Changing a minibinder against RimI, step by step

The target is the bacterial ribosomal protein S18 acetylase RimI.

Target sequence: MRLELATQNDFDAIIAFYDDVTERTPEMATYARWSKRKHPTIESIKVYINEGSMYIYREQGVIVGAIAVTMYQGEDYHAIDWSQQVPDEKVAVIHILAVSPGYQGKGIGSEMIREAIRMAKSKGMQAIRLDALASNTPAHKLYKRLGFEYRGQQHLYAKNTGWTDFYFFELKQ

Starting binder sequence: RIRFRTEEEFERYLREEFEEAEDLAEEERGRVVRVRKRGITYIAILFLRNGRPYRYYLQRESDLNQ

Predicted starting complex, target first:
């Protein structure tokens, strides 16, 4: 299976997918501190769909995974000692990756990340980066297995966590 | 990059540049304000050291992940 670009027609189904993940995956609350409608928010999902950054993974017509991939990085990434200087518009960033509770442990998360890497390369991105909470050790392991390197941390504020430590990872292209 | 010497300068900037403002956090390490401009929601973060601003940035509410 491969990632499909989400459209406005997918909006309600994507909201329902993230609601299901946050309600039924206690590990997301424990390690990533996600909760229903607090993170990811409806507004964030709208933004990703509207700008063409939202992707979904289907099995038998049902959304079983979702990932946002922006072809740019934000200013909050500038403080990290990355392996090389890359213009913001040449950096892909992974956001809000999730797999349906009933489909976890089947390698879907890894496959979505591999497809995101291929897509970023095909679009001329020079690096792929992401952030994850310091507490989110499952995510750290997953990205490291896929070749991402830890590059540093920042103490930042997110609405759902307050001030906390974020780890930053990079895959060179 | 915008540089502020005081929190008051930051507050004035937010009032002049944005349509709405909601304080999310105000503590020793910083100020965090949710603001809107032209239908887009941002998080404005002012970092403090000994009560003095030393870093500022603006991020779309959607972009910082976990």

Every structure and every effect on binding described here is predicted by computer, not measured in a laboratory.

If we make the changes Ala25Met, Val32Phe and Arg34His, does the binder hold the target any differently? Yes, its predicted hold weakens. Binder Ala25 and Val32 originally rest on target Tyr157, with Val32 also against Trp163, while Arg34 sits near the like-charged target Lys159. The variant cannot be placed reliably. Larger side chains may crowd the two rings, but no single change can be blamed.

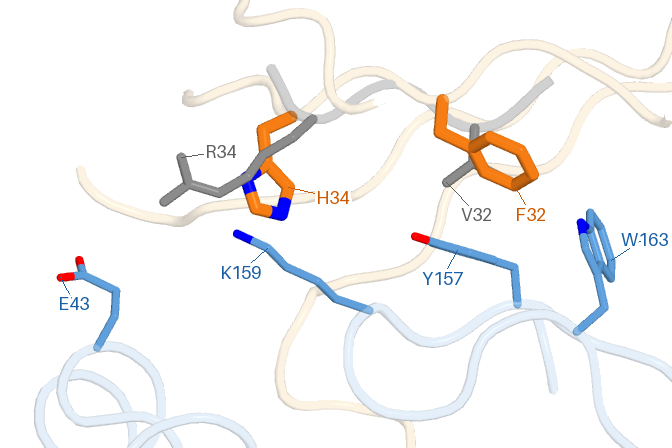
Val32Phe and Arg34His near target Tyr157, Lys159 and Trp163, with old side chains gray, new ones orange and target residues blue. Only one of the repeated predictions is pictured each time, with dashes for its possible hydrogen bonds; the text counts only contacts that most of the models share.

How is binding affected by Arg29Gly, Asn65Met and Gln66Asp? Negatively, the prediction says, and no dependable bound arrangement emerges. In the running best, binder Arg29 touches target His155 and Trp163, while the tail residues Asn65 and Gln66 between them hydrogen-bond to target Asp131, Asn136 and Asn160. Disturbing either region could be responsible.

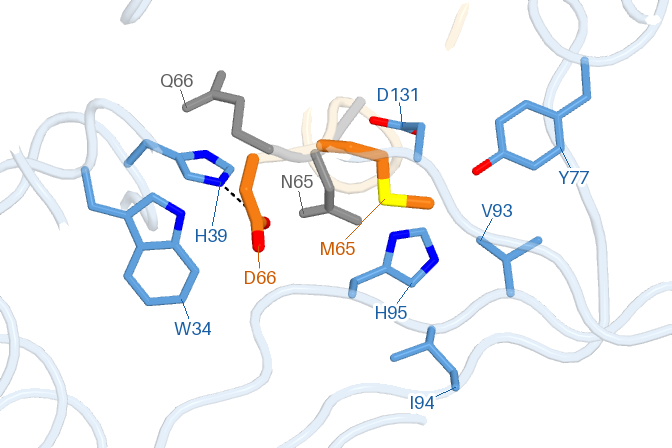
Gln66Asp and Asn65Met near target Trp34, His39, His95 and Asp131.

Which way does predicted affinity move with Asp63Glu? Downward. Asp63, in the binder's tail, hydrogen-bonds through its backbone to target His95, whereas the variant has no clear placement. Since the charge is unchanged, the tail may have little room here for a larger side chain.

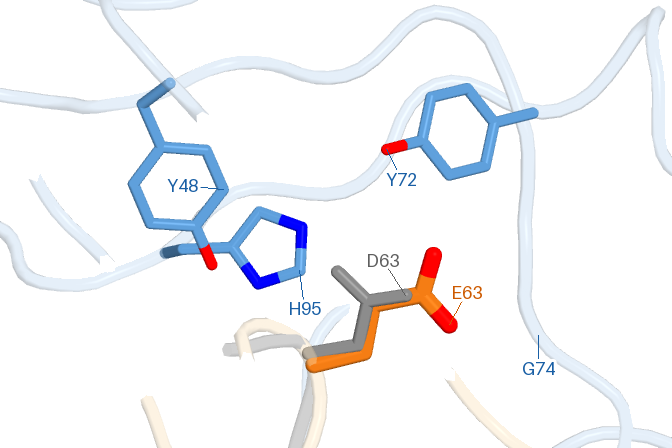
Asp63Glu near target Tyr48, Tyr72 and His95.

Is it true, as a colleague might think, that Ser62Asp binds more poorly than the running best? No, predicted binding is comparable. This binder loop position trades contacts with target Ser44 and Tyr48 for packing and a hydrogen bond with target Thr41. Gains and losses seem to balance, and we keep serine.

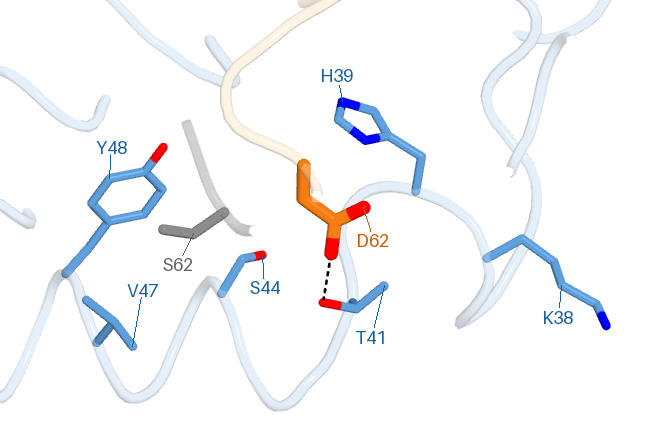
Ser62Asp near target Thr41, Ser44 and Tyr48.

With Leu24Tyr, Phe47Tyr and Asp63His, does the binder still hold on as well? No, it is predicted to hold less well, and its position becomes uncertain. Beforehand, binder Leu24 and Phe47 lie against target Tyr157 and Trp163, respectively, and Asp63 bonds to target His95. Enlarging residue 63 again is suspect, but the tyrosines could also contribute.

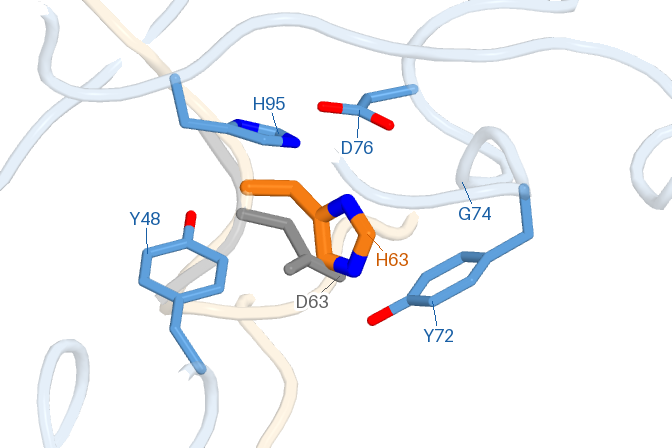
Asp63His near target Tyr48, Tyr72, Asp76 and His95.

Which better describes Asn65Asp, a stronger binder than the running best or a weaker one? A weaker one, by prediction. Binder Asn65 touches target His95 and bonds through its backbone to Asp131. The variant finds no convincing fit, plausibly because it brings a negative charge beside that target aspartate.

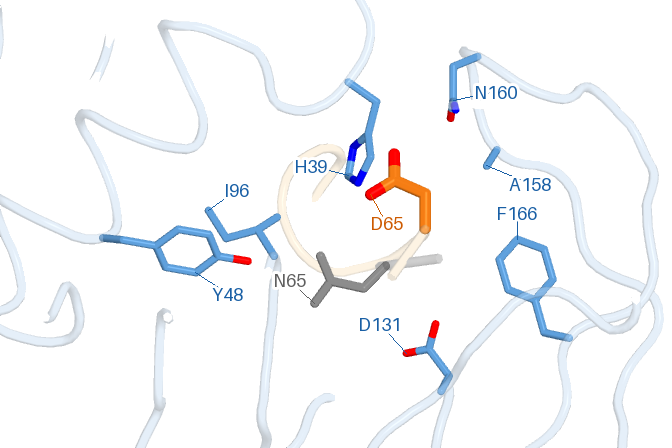
Asn65Asp near target His39, Ile96 and Asp131.

If we swap in Phe47Trp, Arg60Tyr and Asn65Tyr, does the grip change? Yes, the modelled grip loosens, leaving no trustworthy complex. The original binder residues meet target Trp163, Glu51 and Asp131, respectively. Tyrosine cannot reproduce the salt bridge from Arg60 to Glu51, though added bulk at the other positions may matter as much.

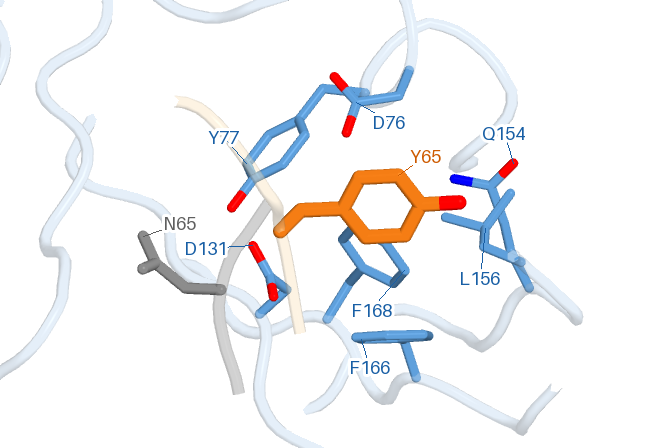
Asn65Tyr, laid onto the earlier design's pose, near target Asp131, Leu156 and Phe166.

How does Arg29Leu affect predicted binding? It doesn't, really. In this binder loop, leucine gives up arginine's hydrogen bond to target His155 but still leans on Trp163, suggesting that the bond is dispensable. The running best stands.

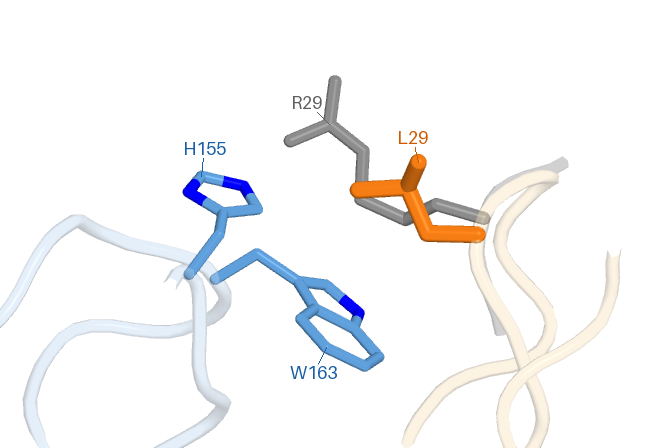
Arg29Leu near target His155 and Trp163.

Where does computed affinity go with Leu58Met? It stays about level. Either side chain on this binder strand only grazes target Glu75, so there seems little to gain or lose. Leucine stays.

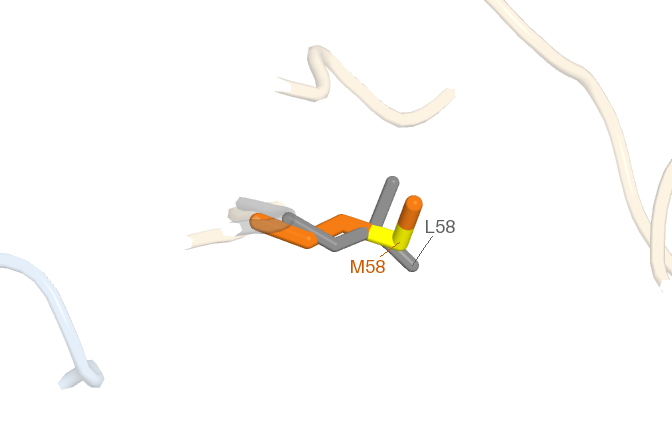
Leu58Met, with no target residue close enough to be drawn.

Would you agree that Leu24Tyr, Thr41Asn and Gln66Leu make a poorer binder? The prediction says they do. Before the changes, binder Leu24 touches target Tyr157, binder Thr41 hydrogen-bonds to target Glu43, and Gln66 to target Asn160. Leucine's side chain cannot make that last bond, but with combined changes and no reliable structure, the cause stays open.

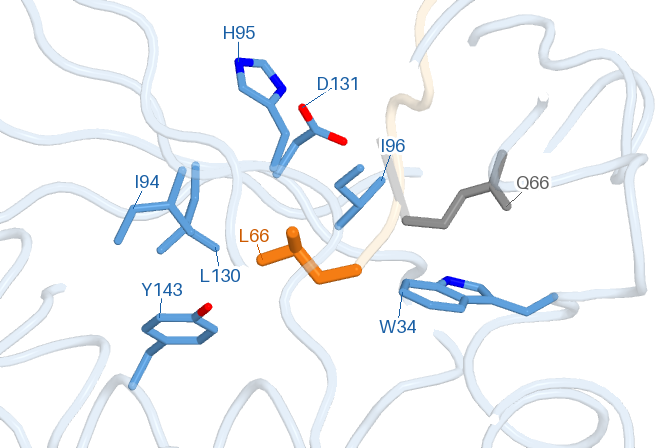
Gln66Leu near target Trp34, His95 and Asp131.

Does the Glu27Ile variant hold on as well as before? No, it is expected to hold less well. Glu27, in a binder loop, rests against target Trp163 and hydrogen-bonds to it. The variant has no settled placement, so the contacts cannot tell us whether charge, loop shape or something else matters.

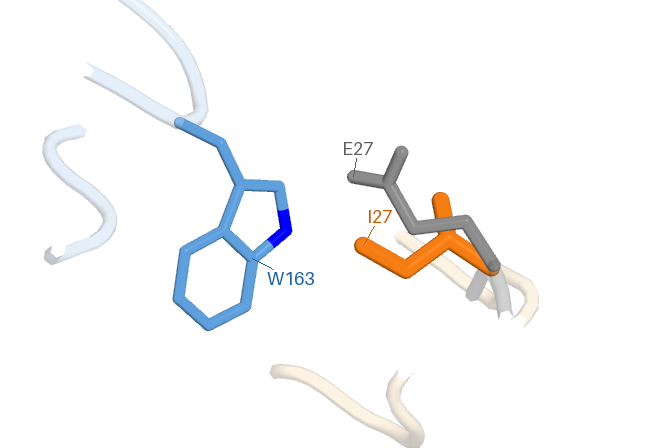
Glu27Ile beside target Trp163.

Is Arg60Asn a stronger binder than the running best, or a weaker one? It is predicted to be weaker, so we stay with the starting design. Arg60, on the binder's fourth strand, forms a salt bridge with target Glu51 and a hydrogen bond with Tyr72. Where the variant sits is unclear, but short, neutral asparagine cannot supply that charge pair, which may explain the loss.

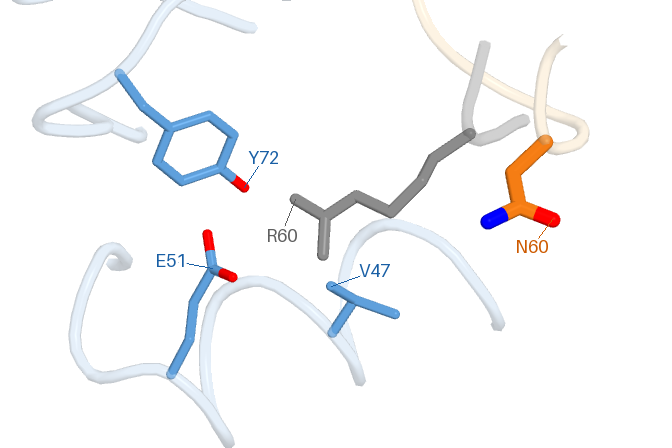
Arg60Asn near target Val47, Glu51 and Tyr72.

If we swap in Ile43Leu, does the binder hold on any differently? Yes, it holds far better in the prediction, and it becomes the running best. On the binder's third strand, isoleucine makes no lasting target contact, whereas leucine sits against target Tyr157. Moving the branch one carbon outward probably lets the same greasy bulk reach the ring. Polar contacts rearrange too: binder Glu27 switches its hydrogen bond from target Trp163 to His155, and binder Arg36 loses its salt bridge to target Glu43.

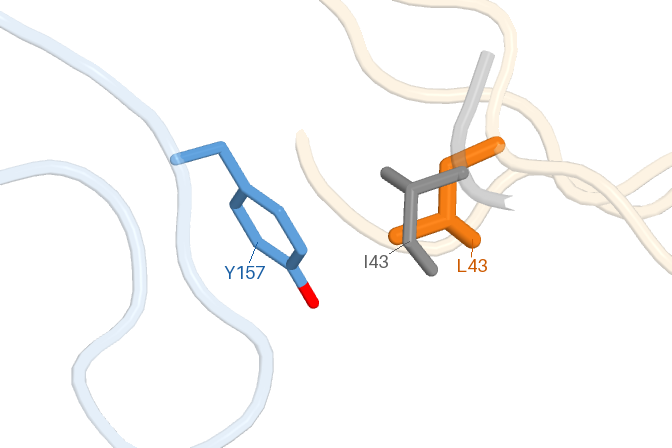
Ile43Leu beside target Tyr157.

How is predicted binding affected by Arg29Pro, Arg34Glu and Tyr57Leu? Positively, and all three join Leu43 in the running best. Binder position 29 leaves target His155 to rest on Trp163. Arg34 has no steady partner, but Glu34 forms a salt bridge with target Lys159. Leu57 lies against target Glu75 and Asp76, just as tyrosine does. The binder also shifts, bringing its Leu24 onto target Tyr157 and Lys159 and restoring the Arg36 salt bridge, while its Glu27 lets go of His155 and Trp163. The new charge pair is an appealing explanation, but this step cannot separate the three changes.

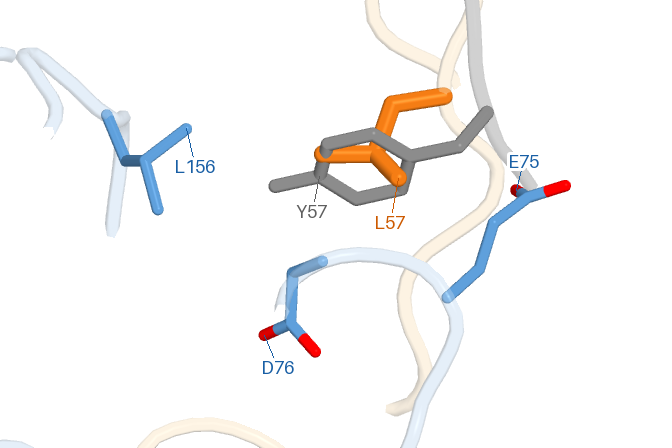
Tyr57Leu near target Glu75, Asp76 and Leu156.

Which way does computed affinity move with Leu57Arg? Steeply downward. Arginine replaces leucine's packing against target Glu75 and Asp76 with a salt bridge to Asp76, yet elsewhere binder Arg36 and Thr41 lose their bonds to target Glu43. Accommodating the long, charged side chain may cost more than the new pair returns.

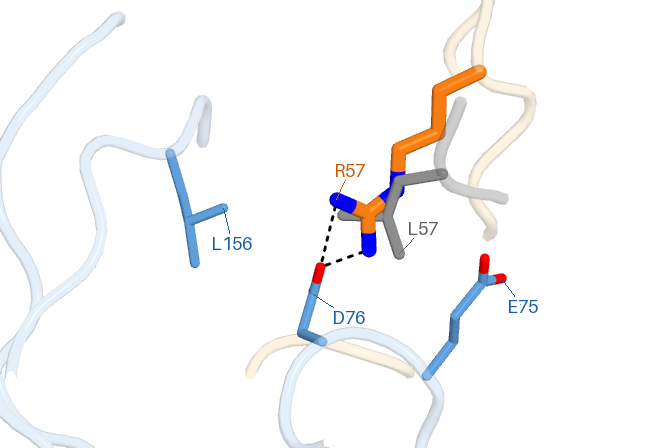
Leu57Arg near target Glu75, Asp76 and Leu156.

Is it true that Gly30Asp binds more poorly than the running best? Yes, far more poorly, by prediction. Glycine, on the binder's second strand, only brushes target Trp163. Aspartate presses against that ring, while binder Pro29 loses its contact there and Phe47 parts from target Leu156. A charged side chain probably intrudes on this nonpolar patch, or the backbone may need glycine's flexibility.

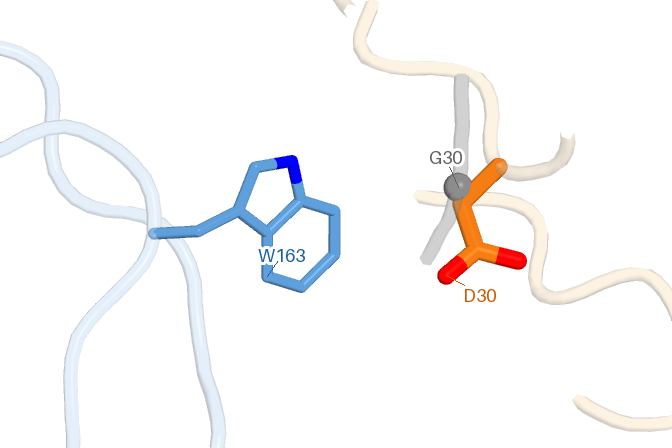
Gly30Asp beside target Trp163.

With Ala25Tyr, Phe47Leu and Gln66Met, does the binder still hold on as well? No, its modelled hold is much weaker. Binder Tyr25 makes fuller contact with target Tyr157 and Trp163 than alanine does, but the smaller Leu47 keeps only Trp163 and loses Leu156. In the tail, Met66 retains packing but gives up hydrogen bonds to target Leu133, Asn136 and Asn160. The losses seem to outweigh the gain, though we cannot apportion them.

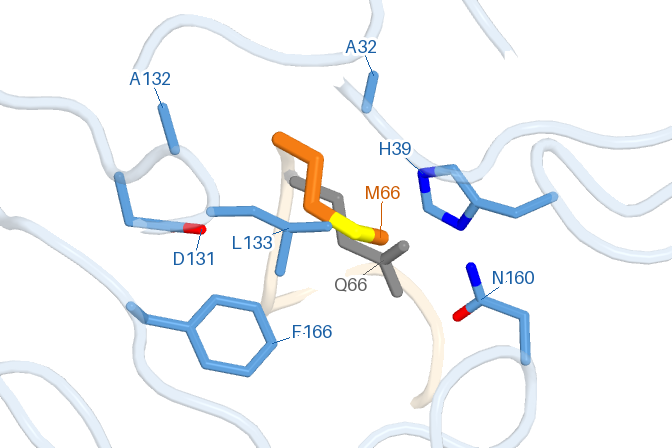
Gln66Met near target His39, Leu133, Asn160 and Phe166.

Do Pro29Arg, Leu64Ala and Asn65Pro make a stronger binder or a weaker one? A far weaker one, the prediction says. Binder Arg29 returns from target Trp163 to His155. Ala64 loses leucine's packing against target Asp76, Leu156 and Phe166. Pro65 touches the latter two but, lacking any hydrogen-bond donor, cannot reproduce asparagine's network with target His39, Ile96 and Asp131. Since earlier running bests tolerate Arg29, the tail changes are the likelier cause.

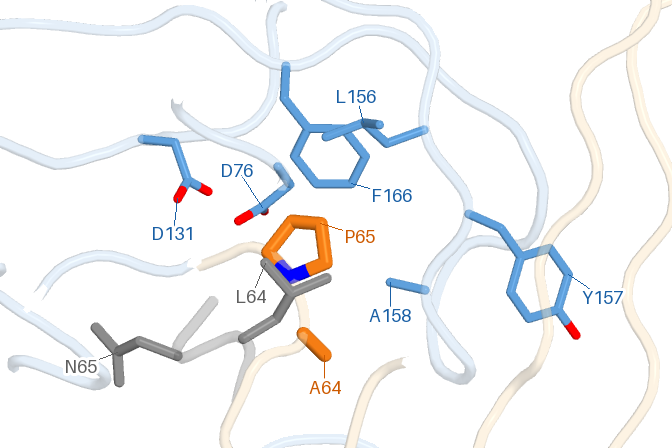
Asn65Pro and Leu64Ala, with the old binder laid onto the new pose, near target Asp76, Asp131, Leu156 and Phe166.

If we swap in Gly39His, Phe47Val and Ser62Tyr, does the grip change? Yes, the predicted grip weakens greatly. Binder His39 lacks even glycine's faint contact with target Glu43, and Val47 loses target Leu156 and scarcely reaches Trp163. Tyr62 keeps serine's backbone bond to target Tyr48 but moves its packing from that residue to Val47. Binder Arg36 and Thr41 also release Glu43. Lost packing and lost polar bonds may both contribute.

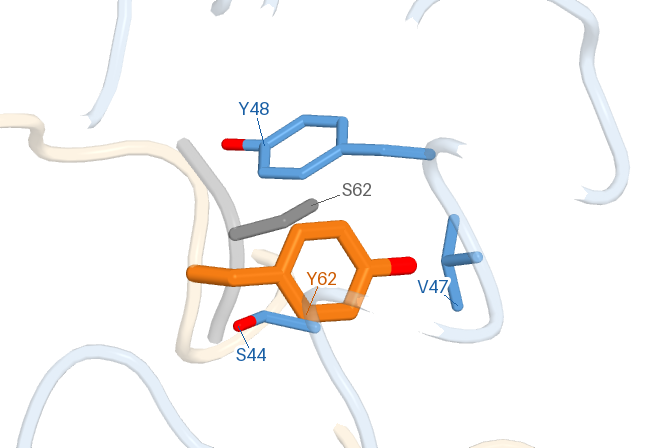
Ser62Tyr near target Ser44, Val47 and Tyr48.

The best design overall carries Arg29Pro, Arg34Glu, Ile43Leu and Tyr57Leu. It is predicted to bind far better than the start, with a confidently modelled interface.

Final binder sequence: RIRFRTEEEFERYLREEFEEAEDLAEEEPGRVVEVRKRGITYLAILFLRNGRPYRYLLQRESDLNQ

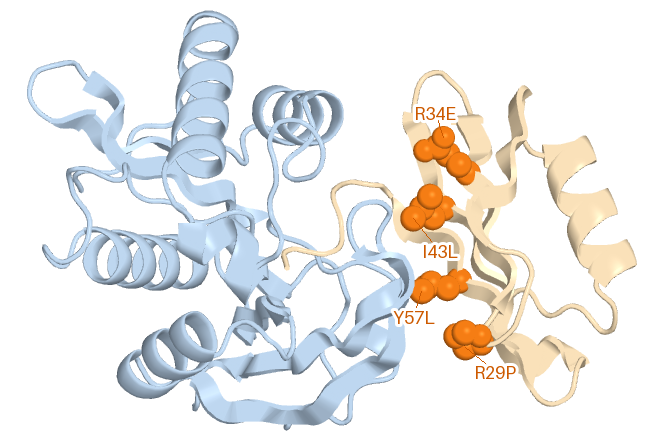
The whole final complex, with the target pale blue, the binder pale orange and the side chains that differ from the start as orange spheres.

What, then, does RimI want from a binder? The predictions favor well-fitted nonpolar side chains over target Tyr157 and Trp163, supplied by binder Leu24, Pro29, Val32, Leu43, Ile45 and Phe47, with the clearest evidence for Leu43. Around that patch they favor complementary charges: binder Glu34 with target Lys159, Arg36 with target Glu43, and Arg60 with target Glu51, supported by binder Thr41 bonding to Glu43. In the binder's tail, they favor a small residue at 62, aspartate at 63, leucine at 64, and the neutral, hydrogen-bonding amides Asn65 and Gln66.

The single changes argue against isoleucine at binder position 27, aspartate at 30 or 65, arginine at 57, asparagine at 60 and glutamate at 63. The combined ones suggest, less firmly, leaving Phe47, Leu64 and Gln66 alone. Throughout, the predictions favor the fit of the whole interface over any one new contact, even a salt bridge.